Biochemist: The target is translation initiation factor IF-3 from Anaplasma, possibly a single domain of it: MSSIGQARSSSLKELKFRLNIEDNDYNIKLNNLKGFIEKGNKVKVSIRFVGRELQYKEVGLGILDRLVNDTEGVARPESSPRMDGNVMSMVFGSKGSGSSSSSLQ

The starting binder is an antibody Fv: VH: QVQLVQSGAEVKKPGASVKVSCKASGYSITDGSMNWMRQAPGQGLEWMGWIIELINLIKYADKFQGRVTFTLDTSISTAYMELSRLRSDDTAVYYCARSETKDNPLDYWGQGTLVTVSS VL: DVVMTQSPLSLPVTLGQPASISCRSSQSLLRFGSYDRLHWYLQKPGQSPQLLIYKGSDRFSGVPDRFSGSGSGTDFTLKISRVEAEDVGVYYCMQNLRLTYTFGQGTKLEIK

Here is the predicted structure of the unmutated complex.
Amino acid sequence: MSSIGQARSSSLKELKFRLNIEDNDYNIKLNNLKGFIEKGNKVKVSIRFVGRELQYKEVGLGILDRLVNDTEGVARPESSPRMDGNVMSMVFGSKGSGSSSSSLQ
Amino acid sequence: QVQLVQSGAEVKKPGASVKVSCKASGYSITDGSMNWMRQAPGQGLEWMGWIIELINLIKYADKFQGRVTFTLDTSISTAYMELSRLRSDDTAVYYCARSETKDNPLDYWGQGTLVTVSS
Amino acid sequence: DVVMTQSPLSLPVTLGQPASISCRSSQSLLRFGSYDRLHWYLQKPGQSPQLLIYKGSDRFSGVPDRFSGSGSGTDFTLKISRVEAEDVGVYYCMQNLRLTYTFGQGTKLEIK
Repeated sequence: MSSIGQARSSSLKELKFRLNIEDNDYNIKLNNLKGFIEKGNKVKVSIRFVGRELQYKEVGLGILDRLVNDTEGVARPESSPRMDGNVMSMVFGSKGSGSSSSSLQ
Repeated sequence: QVQLVQSGAEVKKPGASVKVSCKASGYSITDGSMNWMRQAPGQGLEWMGWIIELINLIKYADKFQGRVTFTLDTSISTAYMELSRLRSDDTAVYYCARSETKDNPLDYWGQGTLVTVSS
Repeated sequence: DVVMTQSPLSLPVTLGQPASISCRSSQSLLRFGSYDRLHWYLQKPGQSPQLLIYKGSDRFSGVPDRFSGSGSGTDFTLKISRVEAEDVGVYYCMQNLRLTYTFGQGTKLEIK
């Protein structure tokens, strides 16, 4: 019996972070990220760089590394960050997401 | 050649505030970040935080949150660090240092400003 | 928080001999497999700190090639192949992994 859960079970949510995000906003988005993961979604985190902000890619990478650290035990990055034009992004899934070994009991 | 020149030594009483300046030359102070460190006598280096003017972002180390304020005056290429409610254990040499945006190390440092807090 | 631990804290060295300083971090500084967010500084007596090595192993402009950095992840080493009188001072490692900075305790190098 085929499932109609293709979009829901592999649904991709997006959370947009500003490069100058402050701790309160960070924590709100972190909680949203965890919530989406716990509901079975994947989450694309994106940071858009505008103009001269492209000089601050290390700040963007720092935000993503903080997210990896703060989601340990709940989520797992699917790959390293990528930079497409002026958008830095990273996809998070559940701890078993994208791993065939997690289905071996 | 990048140069950071800090204001002169200060003597303060407990409870006062101090404002240390750091004048930049040889680059635009809006490039990279401006960092503040301190070093108590005979002790190691302690990071206090940074400011990135271009993206209007300030990060204070948790220990100093609520007592320190970083500002920039781009018209005179000068960064400021103000530390309030001074205590005797705030006696230290205070340093500014910039970080280059590409690799983000602290590549150029000011000469340091001794702040002495004594009753 | 990332804790940086240096050893030794005091390093007396005979002039012309090699020296080695260890720095360990409580977690990996190799962010996303790209480069280590670990840097080395020298503070000569009466001076402000100066950058020696960045990204674990890259020498900063003007730094003599007798200084080398090695290691990755959590364990890092600064080596001086032949100590000269001008190398006296306190050596610090520093990490910048997550938008915050932490220095090691420092290693005081002296000529004995």

Where do they meet?

Structural biologist: Mainly along the target's largely helical stretch from Arg52 to Asn69, and nearby at Leu19, Asn20 and Asp23. Numbering is sequential along each chain, and binder residues are marked VH or VL. All structures and outcomes here are computed, and would take experiments to confirm.

Biochemist: Rank VL Arg98→Gly + Leu99→Gly against the start. Which binds more strongly?

Structural biologist: In CDR-L3, the arginine salt-bridges target Asp65 and lies against Arg66 and Asn69, while the leucine covers Val59 and Gly62. The start is predicted to bind more strongly and remains the working design. The glycines hardly reach the helix, so lost contact is the likely cost, though neither can be singled out.

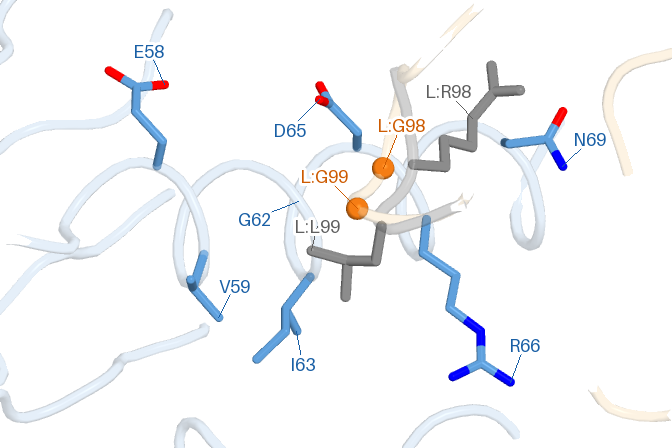
VL Arg98→Gly + Leu99→Gly, old side chains gray and new orange, with target Val59, Gly62, Asp65 and their neighbours blue. Only one of the repeated predictions is pictured each time, with dashes for its possible hydrogen bonds; only those that persist from model to model count as bonds in the text.

Biochemist: Does VH Asn56→Asp make a better binder?

Structural biologist: That CDR-H2 asparagine only grazes target Asn20. No, the two are predicted to be on par. Aspartate is equally peripheral, probably leaving its charge little to act on.

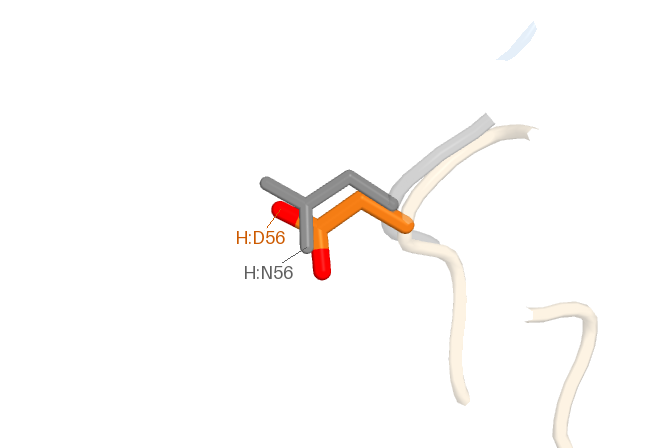
VH Asn56→Asp, with no target residue near enough to draw.

Biochemist: Would VH Ser33→Gly help or hurt?

Structural biologist: This CDR-H1 serine has no lasting target contact. The substitution is predicted to help, and joins the working design. Glycine makes no steady contact here either, although VH Leu54 now meets target Gln55. The loop may settle more easily, but the contacts don't establish why.

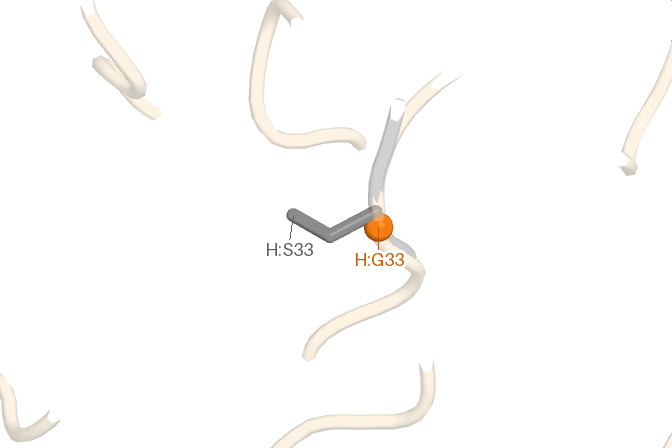
VH Ser33→Gly, with no target residue in drawing range.

Biochemist: How does VH Asn104→Met stack up against the working design?

Structural biologist: The asparagine, in CDR-H3, rests against target Glu58. Predicted binding is roughly level, so it stays. Methionine also reaches Val59, apparently too small a gain to matter.

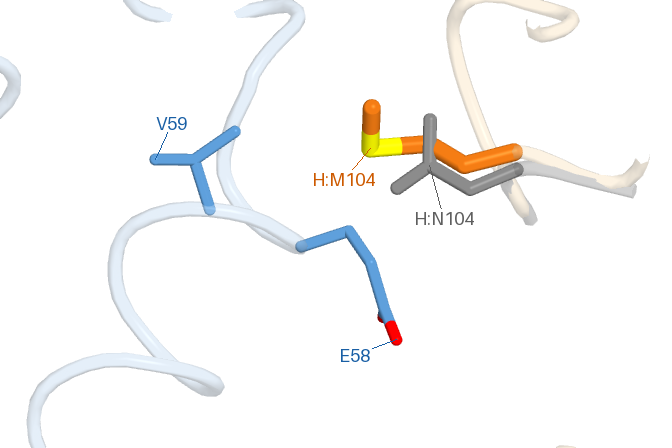
VH Asn104→Met beside target Glu58 and Val59.

Biochemist: Which binds more strongly, VH Asn56→Glu or the working design?

Structural biologist: The asparagine's backbone now hydrogen-bonds to target Asn20. The two look equivalent in the predictions. Glutamate keeps that bond, which needs no particular side chain.

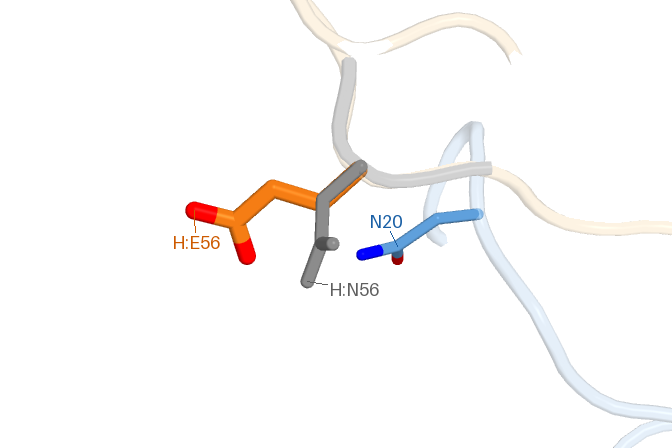
VH Asn56→Glu beside target Asn20.

Biochemist: Is the VL Arg31→Tyr + Arg37→Asn candidate a better binder?

Structural biologist: Both CDR-L1 arginines salt-bridge target Glu58. VL Arg31 also bonds to its backbone and touches target Leu61 and Asp65. No, predicted binding is far poorer. Tyrosine hydrogen-bonds to the backbone of Glu58, Leu61 and Gly62, but the asparagine loses contact. Removing both positive partners of Glu58 probably outweighs those bonds.

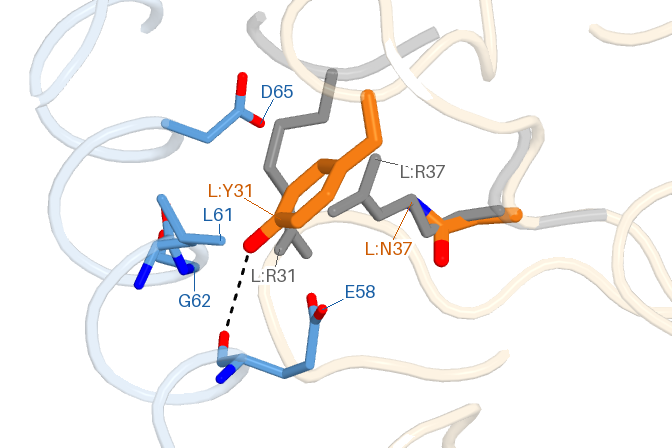
VL Arg31→Tyr + Arg37→Asn with target Glu58, Leu61, Gly62 and Asp65.

Biochemist: Would VL Arg31→Ile alone help or hurt?

Structural biologist: It replaces just one of those partners of target Glu58. Neither, really, by prediction. Isoleucine touches only Asp65, and the bridge from VH Lys59 to target Asp23 also goes. VL Arg31 stays but seems dispensable, suggesting that VL Arg37 suffices for Glu58.

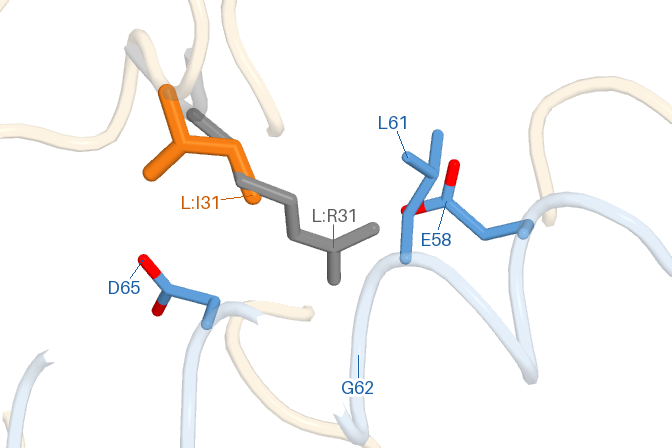
VL Arg31→Ile with target Glu58, Leu61, Gly62 and Asp65.

Biochemist: How does VH Lys59→Arg compare?

Structural biologist: This CDR-H2 lysine pairs with target Asp23 but sits near the like-charged Arg66. Modelled binding is roughly level. Arginine loses the bridge and keeps that neighbour, so the bridge may contribute little.

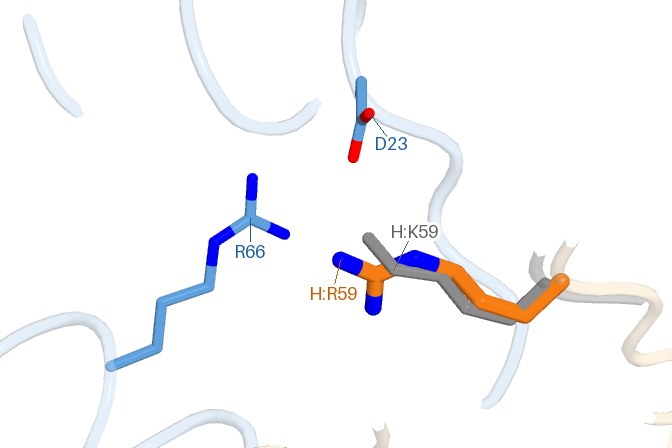
VH Lys59→Arg with target Asp23 and Arg66.

Biochemist: Rank VL Arg98→Gly alone against the working design.

Structural biologist: The arginine spans target Asp65, Arg66 and Asn69. Their predicted binding looks equivalent, and arginine stays. Glycine merely brushes Gly62 and Asp65, though a new hydrogen bond from VL Gln27 to target Asn69 may compensate. This hints that losing VL Leu99 hurt the double-glycine candidate.

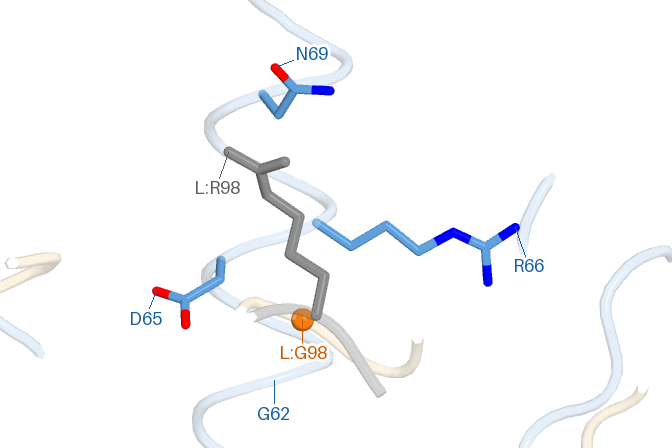
VL Arg98→Gly with target Gly62, Asp65, Arg66 and Asn69.

Biochemist: Does VH Ile55→Leu + VL Arg98→Leu give a better binder?

Structural biologist: The CDR-H2 isoleucine nestles against target Leu19, Glu53, Tyr56 and Val59, its backbone bonded to Asn20. The arginine bridges to Asp65. No, this is predicted to be poorer. VH Leu55 loses target Leu19 and Asn20, perhaps because it branches differently, and VL Leu98 only leans on target Asp65. Either loss could be responsible.

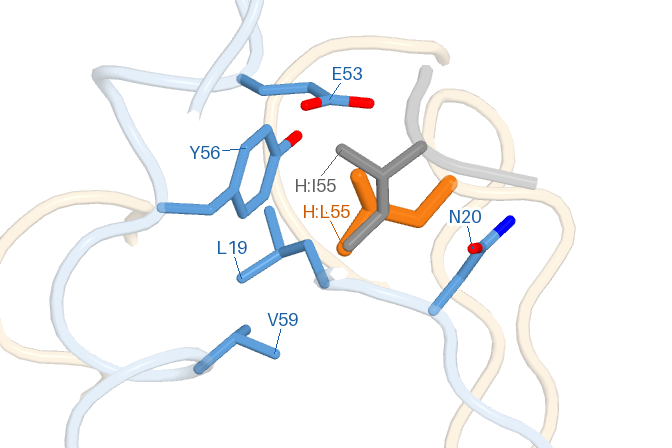
VH Ile55→Leu with target Leu19, Asn20, Glu53, Tyr56 and Val59.

Biochemist: Would VL Leu99→Asn help or hurt?

Structural biologist: The leucine sits on target Val59 and Gly62. The change is expected to help, and is carried forward. Asparagine keeps both contacts and hydrogen-bonds to the Val59 backbone. Its amide probably suits a spot where the target's glycine leaves the helix backbone accessible.

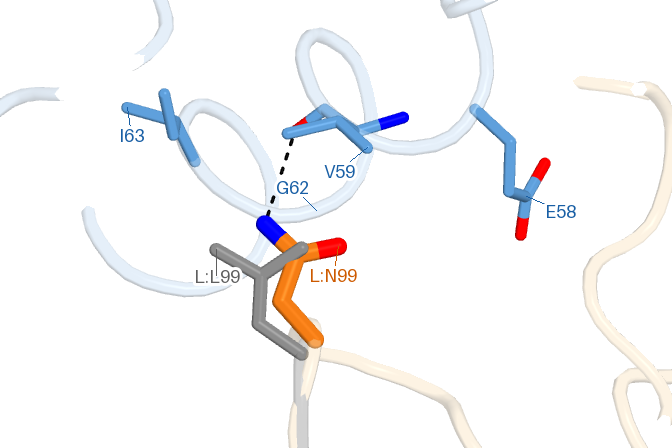
VL Leu99→Asn with target Glu58, Val59, Gly62 and Ile63.

Biochemist: How does VL Leu97→Asn stack up?

Structural biologist: This CDR-L3 leucine touches target Asp65. The candidate is roughly level in predicted binding and isn't kept. Asparagine swaps packing for a hydrogen bond to Asp65, seemingly an even trade.

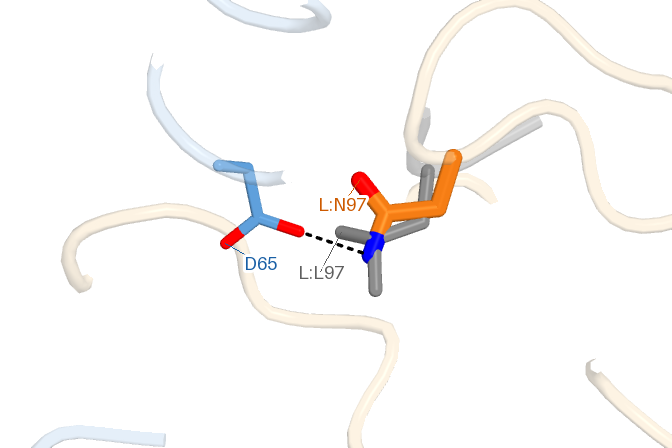
VL Leu97→Asn beside target Asp65.

Biochemist: Which is stronger, VH Leu57→Gly + Asn104→Leu or the working design?

Structural biologist: The CDR-H2 leucine contacts target Asn20, and the asparagine Glu58. The candidate is predicted to be stronger, and both substitutions are kept. Glycine nearly lets go of Asn20, while VH Leu104 meets target Tyr56 as well as Glu58. Nonpolar contact with that ring may help, but neither substitution is tested alone.

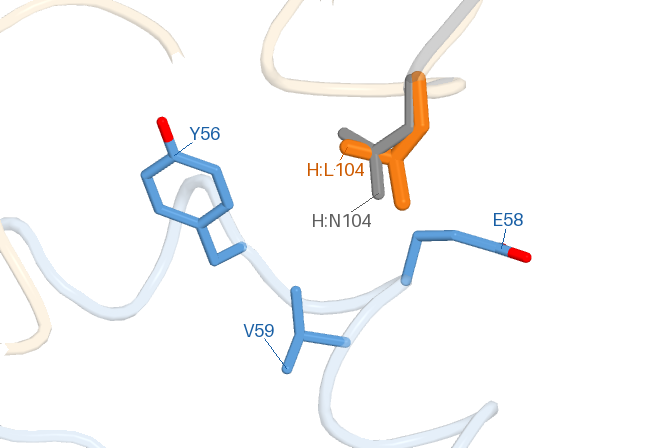
VH Asn104→Leu with target Tyr56, Glu58 and Val59.

Biochemist: Is VL Gly33→Ala + Asn99→Leu a better binder?

Structural biologist: The CDR-L1 glycine bonds backbone to backbone with target Gln105, and the asparagine bonds to Val59. No, its computed binding is poorer. Leucine preserves the packing, but both hydrogen bonds disappear, and either might account for the decline.

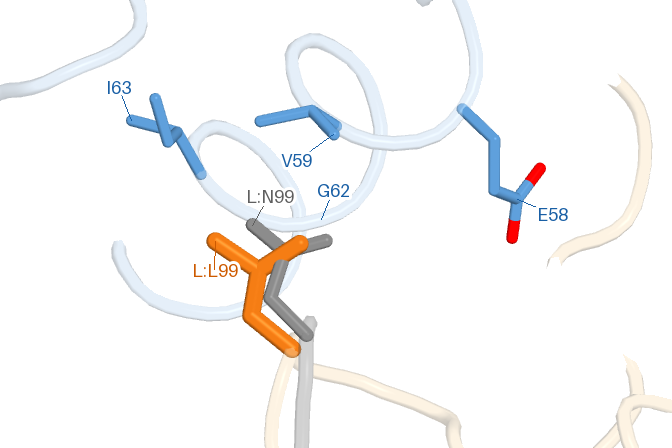
VL Asn99→Leu with target Glu58, Val59, Gly62 and Ile63.

Biochemist: Would VL Arg98→Asn help or hurt?

Structural biologist: The arginine still bridges to target Asp65 and lies along Arg66 and Asn69. The substitution is predicted to hurt. Asparagine hydrogen-bonds to Asn69 and the Arg66 backbone but leaves Asp65. Since glycine is tolerated here in an earlier working design, the lost bridge cannot fully explain this.

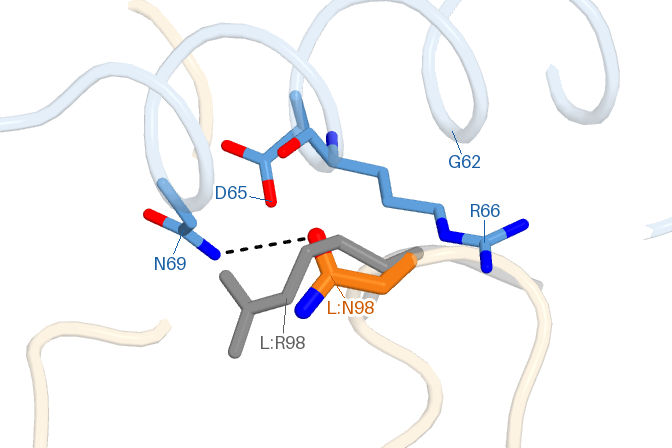
VL Arg98→Asn with target Gly62, Asp65, Arg66 and Asn69.

Biochemist: How does VH Thr101→Ile + VL Asn99→Leu compare?

Structural biologist: The CDR-H3 threonine touches target Tyr56, and the asparagine holds the Val59 backbone. The candidate falls behind in predicted binding. Isoleucine adds contact with Gln55, but leucine again forfeits the hydrogen bond. That recurring loss is the likelier cause, though isoleucine's own effect is unknown.

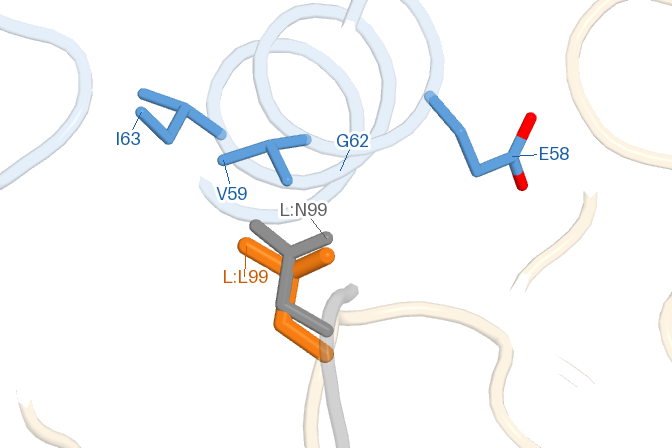
VL Asn99→Leu near target Val59 and Gly62.

Biochemist: Rank VL Ser34→Arg + Asn99→Asp against the working design.

Structural biologist: The CDR-L1 serine has no stable contact, while the asparagine sits on target Val59 and Gly62. The working design is predicted to bind far more strongly. Arginine reaches Leu61. Aspartate bridges to Arg66, but approaches the negative Asp23 and loses the Val59 bond, lacking the amide's donor. Repulsion and that loss are plausible causes, although the arginine may contribute.

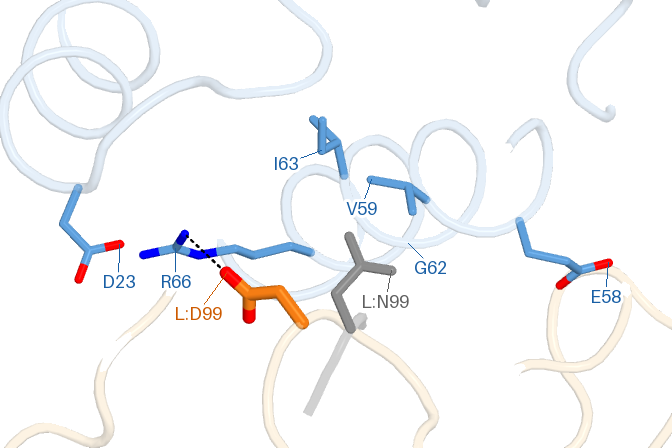
VL Asn99→Asp with target Asp23, Val59, Gly62 and Arg66.

Biochemist: Which design is best overall?

Structural biologist: The one carrying VH Ser33→Gly + Leu57→Gly + Asn104→Leu and VL Leu99→Asn. It has a confidently modelled interface and is predicted to bind far better than the start: VH: QVQLVQSGAEVKKPGASVKVSCKASGYSITDGGMNWMRQAPGQGLEWMGWIIELINGIKYADKFQGRVTFTLDTSISTAYMELSRLRSDDTAVYYCARSETKDLPLDYWGQGTLVTVSS VL: DVVMTQSPLSLPVTLGQPASISCRSSQSLLRFGSYDRLHWYLQKPGQSPQLLIYKGSDRFSGVPDRFSGSGSGTDFTLKISRVEAEDVGVYYCMQNLRNTYTFGQGTKLEIK

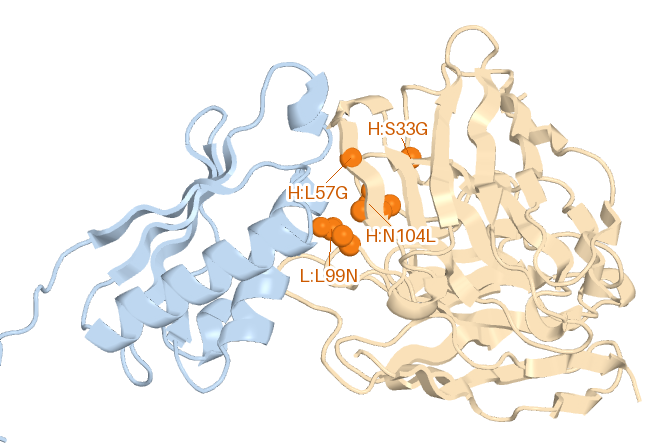
The final complex, target pale blue and binder pale orange, with side chains that differ from the start as orange spheres.

Biochemist: So what does this target want from a binder?

Structural biologist: The predictions favor surrounding target Tyr56 with largely nonpolar side chains, namely VH Ile52, Leu54, Ile55, Thr101 and Leu104, plus backbone hydrogen bonds from VH Gly32 and Gly33. Along the helix, they favor a positive partner for target Glu58, supplied by VL Arg37, and a neutral amide at VL position 99 for the target's Val59 backbone.

VL Arg98 pairs with target Asp65, though its importance seems to depend on context. VH Asp31 pairs with target Arg52, and VL Phe32 covers a hydrophobic patch including target Leu61, Leu64, Val68 and Met90, but neither is varied.

The predictions argue against removing both arginines near target Glu58 and against asparagine at VL position 98. At VL position 99, leucine trails asparagine, while glycine and aspartate look unfavorable on the evidence of paired substitutions. Simply adding a contact or hydrogen bond often leaves predicted binding no better.